Interviewer: The binder covers a patch of helices and loops on a dehydrogenase from Gammaproteobacteria. It is a nanobody, numbered sequentially rather than by an antibody scheme.

The target sequence is: MNIRTAYIINTLKQLNDRLLEHDPFNREHLAEEESDFIEKMGDLFTIPAEGNPEFLFEIQELLSRFVRCYPNLVPLMKRELLWFAGGECLHFLGDEELSVYELLEEEIYQLESSSQEYSISELLEKIRKPKQPLH

The starting binder is: EVQLLESGGGEVQPGGSLRLSCAASGFTISDYYMSWYRQAPGKQREWVSTITTSGRTYYAESVKGRFTISRDNAKNTLYLQMSSLRAEDTAVYYCAAVEYDRRYLNDYQYWGQGTLVTVKP

Predicted starting complex, target first:
Amino acid sequence: MNIRTAYIINTLKQLNDRLLEHDPFNREHLAEEESDFIEKMGDLFTIPAEGNPEFLFEIQELLSRFVRCYPNLVPLMKRELLWFAGGECLHFLGDEELSVYELLEEEIYQLESSSQEYSISELLEKIRKPKQPLH
Amino acid sequence: EVQLLESGGGEVQPGGSLRLSCAASGFTISDYYMSWYRQAPGKQREWVSTITTSGRTYYAESVKGRFTISRDNAKNTLYLQMSSLRAEDTAVYYCAAVEYDRRYLNDYQYWGQGTLVTVKP
Repeated sequence: MNIRTAYIINTLKQLNDRLLEHDPFNREHLAEEESDFIEKMGDLFTIPAEGNPEFLFEIQELLSRFVRCYPNLVPLMKRELLWFAGGECLHFLGDEELSVYELLEEEIYQLESSSQEYSISELLEKIRKPKQPLH
Repeated sequence: EVQLLESGGGEVQPGGSLRLSCAASGFTISDYYMSWYRQAPGKQREWVSTITTSGRTYYAESVKGRFTISRDNAKNTLYLQMSSLRAEDTAVYYCAAVEYDRRYLNDYQYWGQGTLVTVKP
């Protein structure tokens, strides 16, 4: 499993854990729409991604549904999931966010071109930090 | 007591077909993600196919279009219909189950002993 796919899966697992702490997903008995959403989320990190050619499309569908149907919960989601899912999800990103993720892709390209290991979360942290003064 | 009992393995010519069965006892298969795995000699165990609690199906790229996973809830039995078999499909095939729980979705809890499929050259 490549670094990008592992990051997507781990970040989706974090979202799933958070959702189960918040209404309407924290109820003992979920309504059918919420149960369907959580089940499809679980499939993404239970079924091996290498054997699922619809992996990114299913992520796009679920994230679009999430943003549209649960806007008060969207702050629980790492925004870079929309970038990595791609497709229709890119429409939810503003120009400033797109610039951050384009820089991220440039950094990844450079590191992979020189066969260096990297962490997506560390790269994003560096890109998002304001420049420090000289002292 | 939970048991998974595979059957239906055997020898077959290239291009042939086999149907594997996995009879489950001690739990209701429709409450579980049910999977087929396979292991060729000297190789790591490899995922083949999964059917979820709601009946969604997934396949490894190497078997898509040739294998079909299904279940019969009344018989508490999982199936794998294999067609267009190739030499690389030779392996011991295992049935596996993981309980669906929205908090704990990852580790298969129950495994069968396996059934051997041999595709002759």

What is the evidence?

Designer: Every structure and outcome here is predicted, and none rests on a binding measurement. Each mutant is built from the best design so far, the incumbent, and compared with it.

Interviewer: What does Y58E do in the binder's CDR2?

Designer: The mutant is far less likely to bind, by the model. Y58 hydrogen-bonds to the target's D43 and rests against D43 and I47, whereas glutamate yields no reliable pose. Trading the ring for a negative charge beside an aspartate is probably costly.

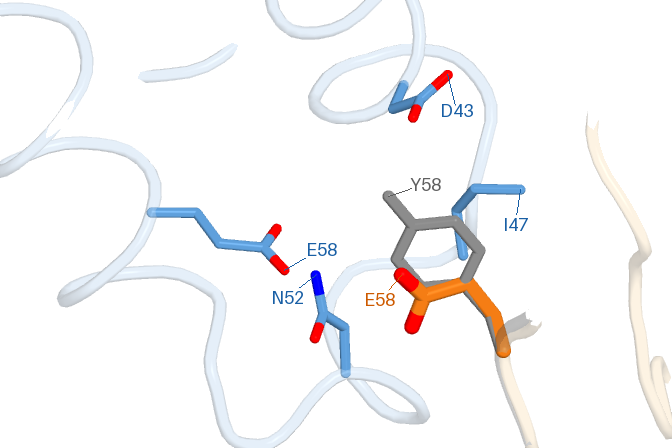
Y58E overlaid on the earlier pose near target D43 and I47, with the old side chain gray, the new orange and target residues blue. Each close-up shows one of several predicted models, with close polar atoms joined by dashes; the description keeps to bonds found in a majority of the models.

Interviewer: And S54R, in the same loop?

Designer: Predicted binding becomes far more likely, making this the incumbent. Serine only grazes the target's E39, while arginine forms salt bridges with E32 and E39, its length and charge apparently suiting this acidic patch. The binder's framework also gains contacts, through W47 and E61, with the target loop from G51 to P53.

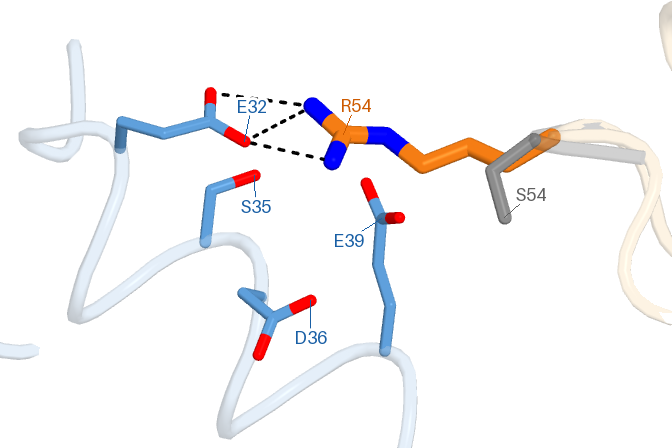
S54R with target E32, S35, D36 and E39.

Interviewer: What about Y58H with V98L in CDR3?

Designer: By the model, the pair is far less likely to bind. Histidine keeps the hydrogen bond to target D43 and the contact with I47, but stops packing against D43. Leucine, like valine, just brushes target T46. These small shifts hardly explain the drop, and neither mutation can be singled out.

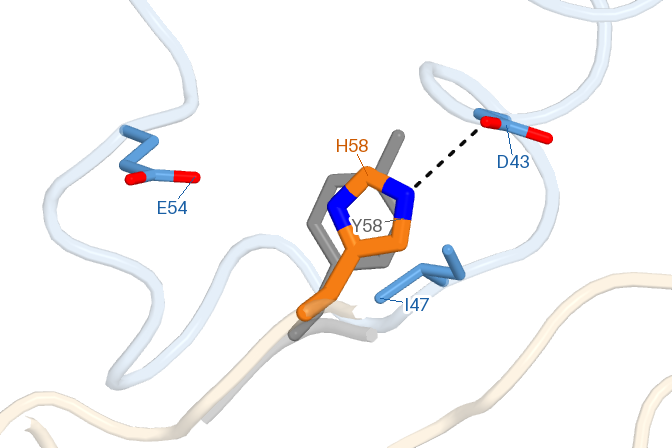
Y58H with target D43, I47 and E54.

Interviewer: How does R54Y fare?

Designer: It is much less likely to bind, the model says. The salt bridges to target E32 and E39 vanish, tyrosine finds no lasting partner, and the binder sits differently. A neutral ring seems a poor substitute for charge.

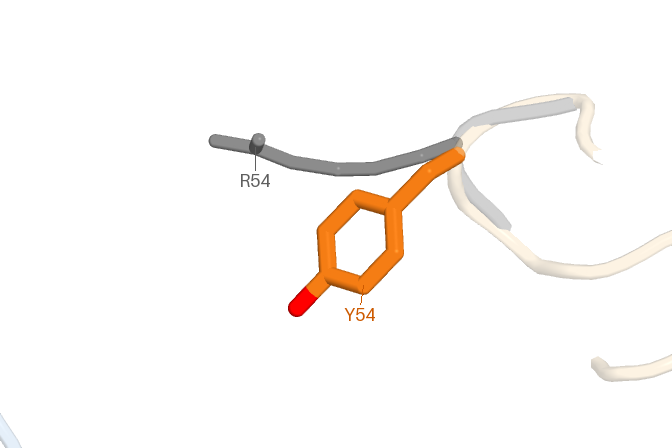
R54Y, with the old binder overlaid on the new pose.

Interviewer: And T50V with Y58N, both in CDR2?

Designer: The computed chance of binding falls sharply. T50 and Y58 both lean on target I47, and Y58 also bonds to D43, but the mutant cannot be placed with confidence. Losing the ring may matter, though the two effects are inseparable.

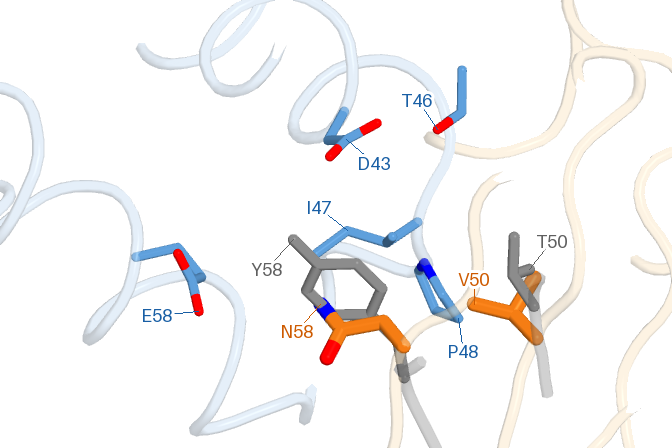
T50V and Y58N with target D43, T46 and I47.

Interviewer: What happens with R56I in CDR2?

Designer: Binding is predicted to be far less likely. R56 makes salt bridges with the target's E39 and D43 and lies against K40. Isoleucine, which cannot pair with acids, holds no consistent contact, and the pose changes.

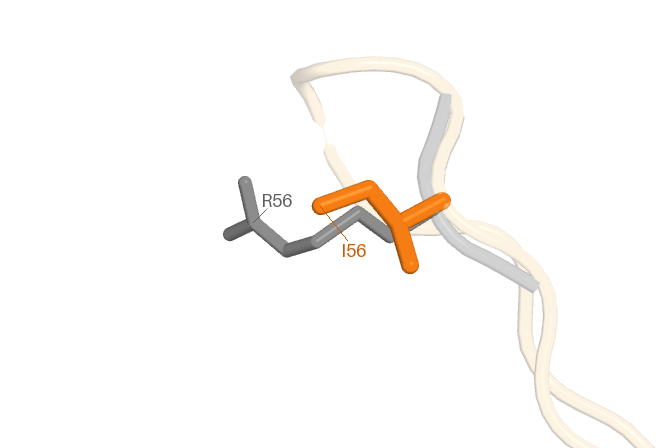
R56I, with the old binder overlaid on the new pose.

Interviewer: And T50A?

Designer: This mutant is less likely to bind, by the model. Threonine sits against target I47, which alanine scarcely reaches, and binder E61 loses target P53. New contacts from binder Y33 and R54 apparently do not make up for the looser packing.

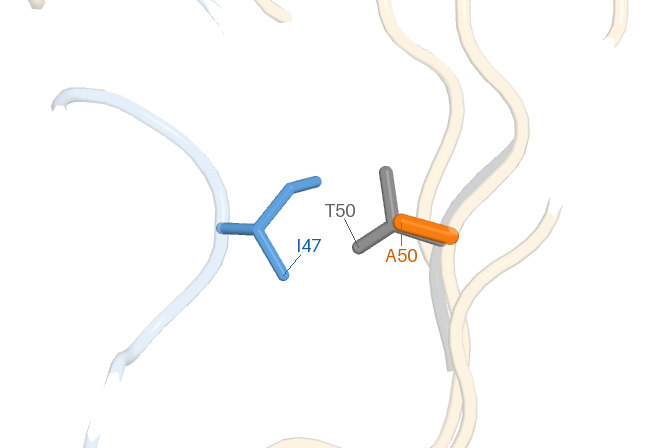
T50A with target I47.

Interviewer: What does R102P do in CDR3?

Designer: It makes modelled binding far less likely, leaving no dependable pose. R102 hydrogen-bonds through its backbone to target N16, bonds to the backbone of target R27, and touches L30 and I38. Proline lacks an amide hydrogen and restricts the backbone, which may upset this arrangement.

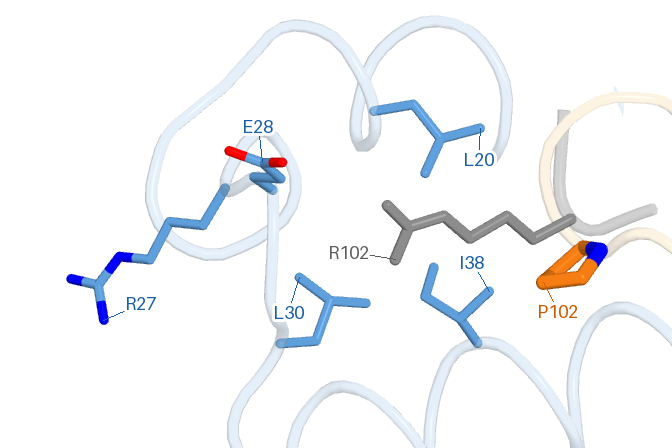
R102P with target R27, L30 and I38.

Interviewer: How about V98F?

Designer: The model finds it far less likely to bind. Valine lightly touches target T46, and with phenylalanine no convincing complex emerges. There may be too little room for a ring.

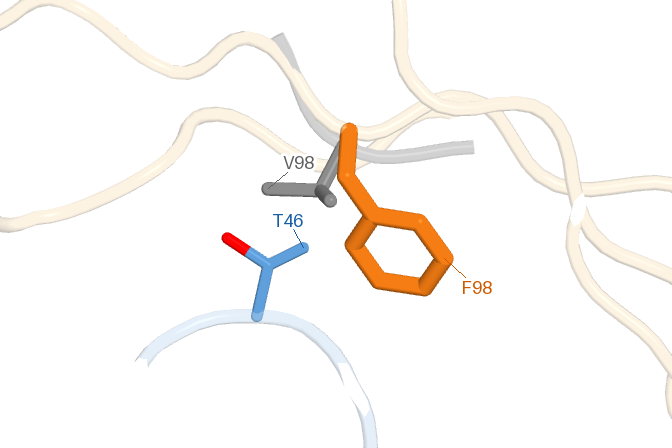
V98F with target T46.

Interviewer: And R54Y together with R103Q in CDR3?

Designer: Predicted binding is much less likely, and the pose is uncertain. In the incumbent, R54 pairs with target E32 and E39, while R103 only skims N16, D17 and L20. R54Y alone already does great harm, so the effect of R103Q is unclear.

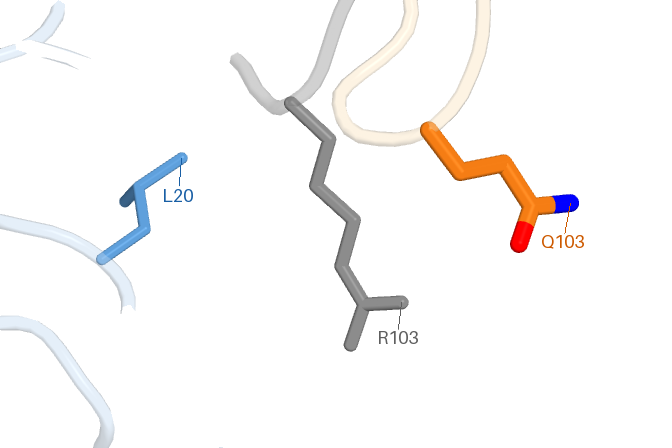
R103Q overlaid on the earlier pose near target L20.

Interviewer: What comes of R56S?

Designer: It is far less likely to bind, by the model. Serine keeps none of arginine's contacts with target E39, K40 and D43. Binder R54 picks up a salt bridge to D43, but Y58 loses its hold there. As isoleucine also fares poorly, position 56 probably needs reach and positive charge.

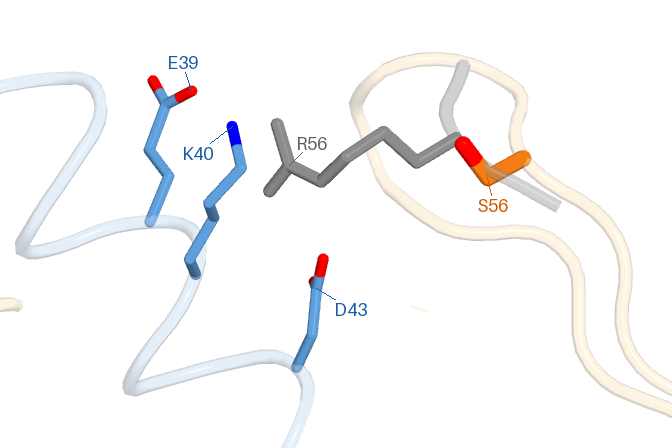
R56S with target E39, K40 and D43.

Interviewer: And R54L?

Designer: The modelled likelihood of binding drops steeply. Leucine gives up the salt bridges to target E32 and E39 without a stable replacement, and the binder shifts. With serine, tyrosine and leucine all far behind arginine, charge looks more important than bulk.

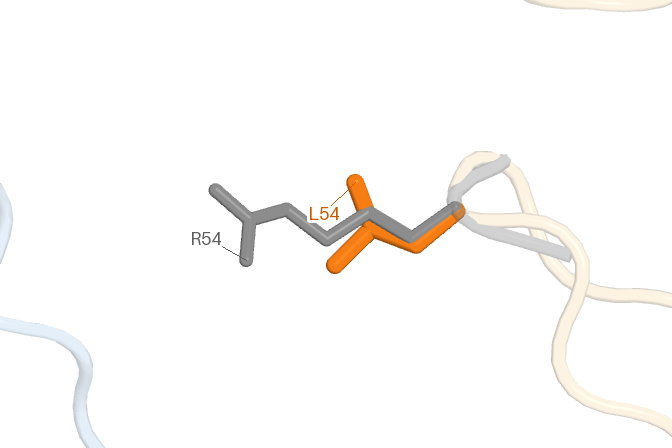
R54L, with the old binder overlaid on the new pose.

Interviewer: What about Y33L in CDR1 with R103P?

Designer: Together they make binding far less likely in the model, which settles on no trustworthy pose. Y33 hydrogen-bonds to target D43 and presses against D43 and T46. Leucine cannot supply that bond, and proline at the lightly engaged position 103 might distort CDR3. Either could be responsible.

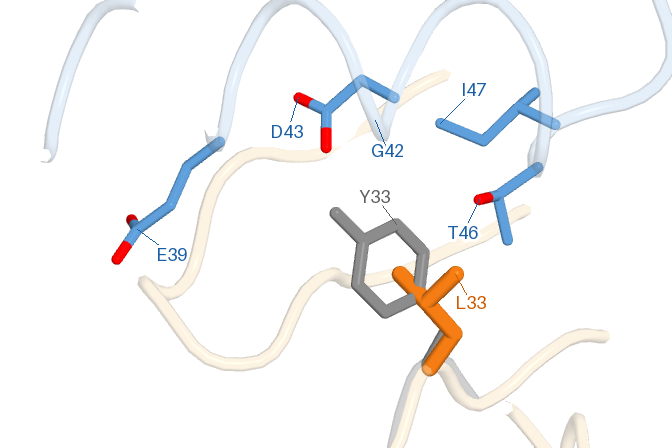
Y33L overlaid on the earlier pose near target D43 and T46.

Interviewer: How does Y58F compare?

Designer: It is more likely to bind, by the model, and joins S54R in the incumbent. Phenylalanine gives up the contacts with target D43, hydrogen bond included, but keeps I47 and adds packing against target E54 and E58. Alongside the glutamate, histidine and asparagine mutants, this suggests that the six-membered ring matters more than the hydroxyl.

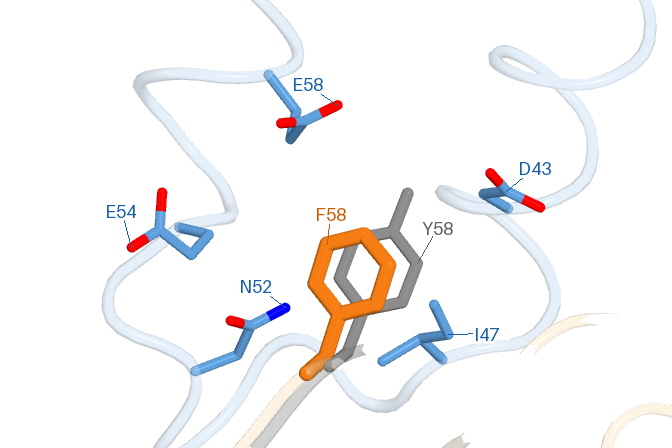
Y58F with target D43, I47, E54 and E58.

Interviewer: And T53R in CDR2 with L105Y in CDR3?

Designer: The predicted chance of binding rises, and both enter the incumbent. Neither old residue has a persistent contact. R53 now forms a salt bridge with target E39, while Y105 lies against target K13, D17 and F45 and hydrogen-bonds to N16, D17 and the K13 backbone. Binder R54 picks up bonds to E32 and S35, although Y104 loses K13 and D17. Both mutations plausibly help, but neither is assessed alone.

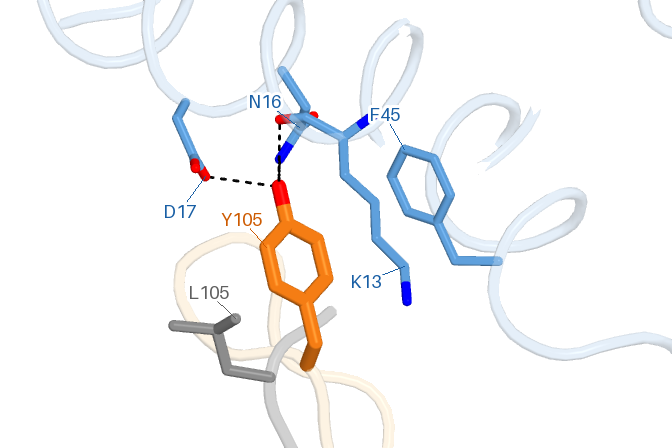
L105Y with target K13, N16, D17 and F45.

Interviewer: What does Y100F do in CDR3?

Designer: The mutant is about as likely to bind, by the model, so the incumbent stays. The ring's contact moves from target E39 to G42, and the hydroxyl appears dispensable.

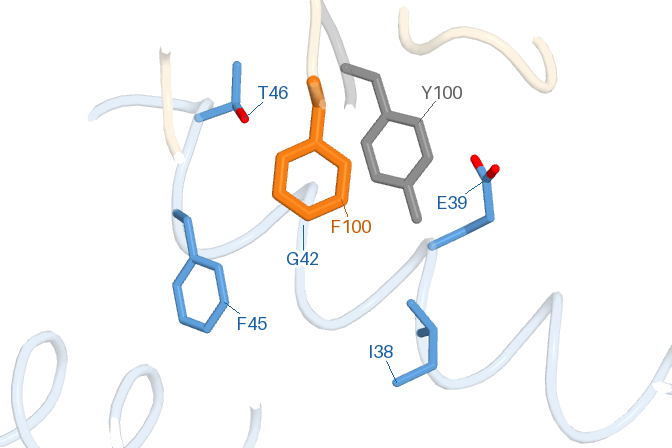
Y100F with target E39, G42 and F45.

Interviewer: And R102H?

Designer: Predicted binding is essentially unchanged, and the incumbent keeps arginine. Histidine retains target L20 but loses L30, I38 and the hydrogen bonds to N16 and E28. Binder Y100 gains target F45, while R54 loses its D36 packing and E39 salt bridge. The contacts do not explain why this costs so little.

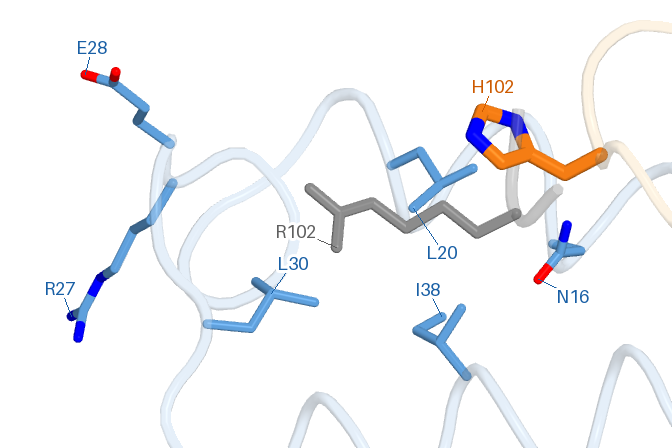
R102H with target N16, L20, E28, L30 and I38.

Interviewer: Which design comes out best?

Designer: The one carrying T53R, S54R, Y58F and L105Y. By the model, it is far more likely to bind than the start, and its interface is confidently predicted.

Its sequence is: EVQLLESGGGEVQPGGSLRLSCAASGFTISDYYMSWYRQAPGKQREWVSTITRRGRTFYAESVKGRFTISRDNAKNTLYLQMSSLRAEDTAVYYCAAVEYDRRYYNDYQYWGQGTLVTVKP

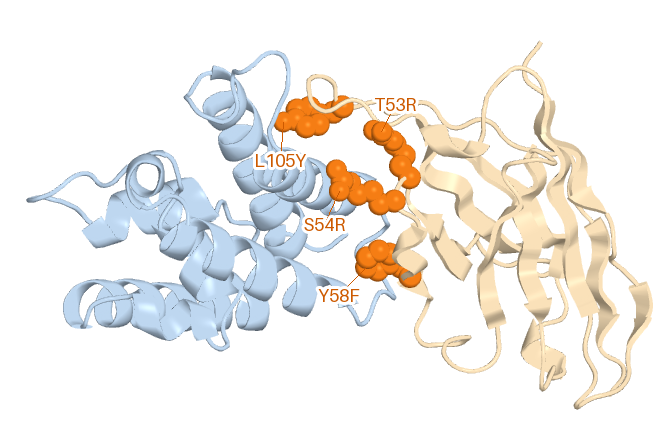
The final complex, with the target pale blue, the binder pale orange and side chains that differ from the start as orange spheres.

Interviewer: What does this target want from a binder?

Designer: The predictions favor long, positive CDR2 side chains facing the target's acidic E32, D36, E39 and D43. Arginines at binder positions 54 and 56 have the clearest support, and the neutral replacements tried there are best avoided. Against target I47, phenylalanine is preferred at binder position 58, and threonine over alanine at 50. R53 and Y105 are favored as a pair, with the tyrosine reaching the target helix around N16. Y33 seems worth keeping beside target D43, though that evidence comes from a double mutant.

In CDR3, the predictions tolerate phenylalanine at 100 and histidine at 102, but disfavor a bulky ring at 98 and proline at 102. In CDR2, they argue against an acid at 58, where the target is already negatively charged.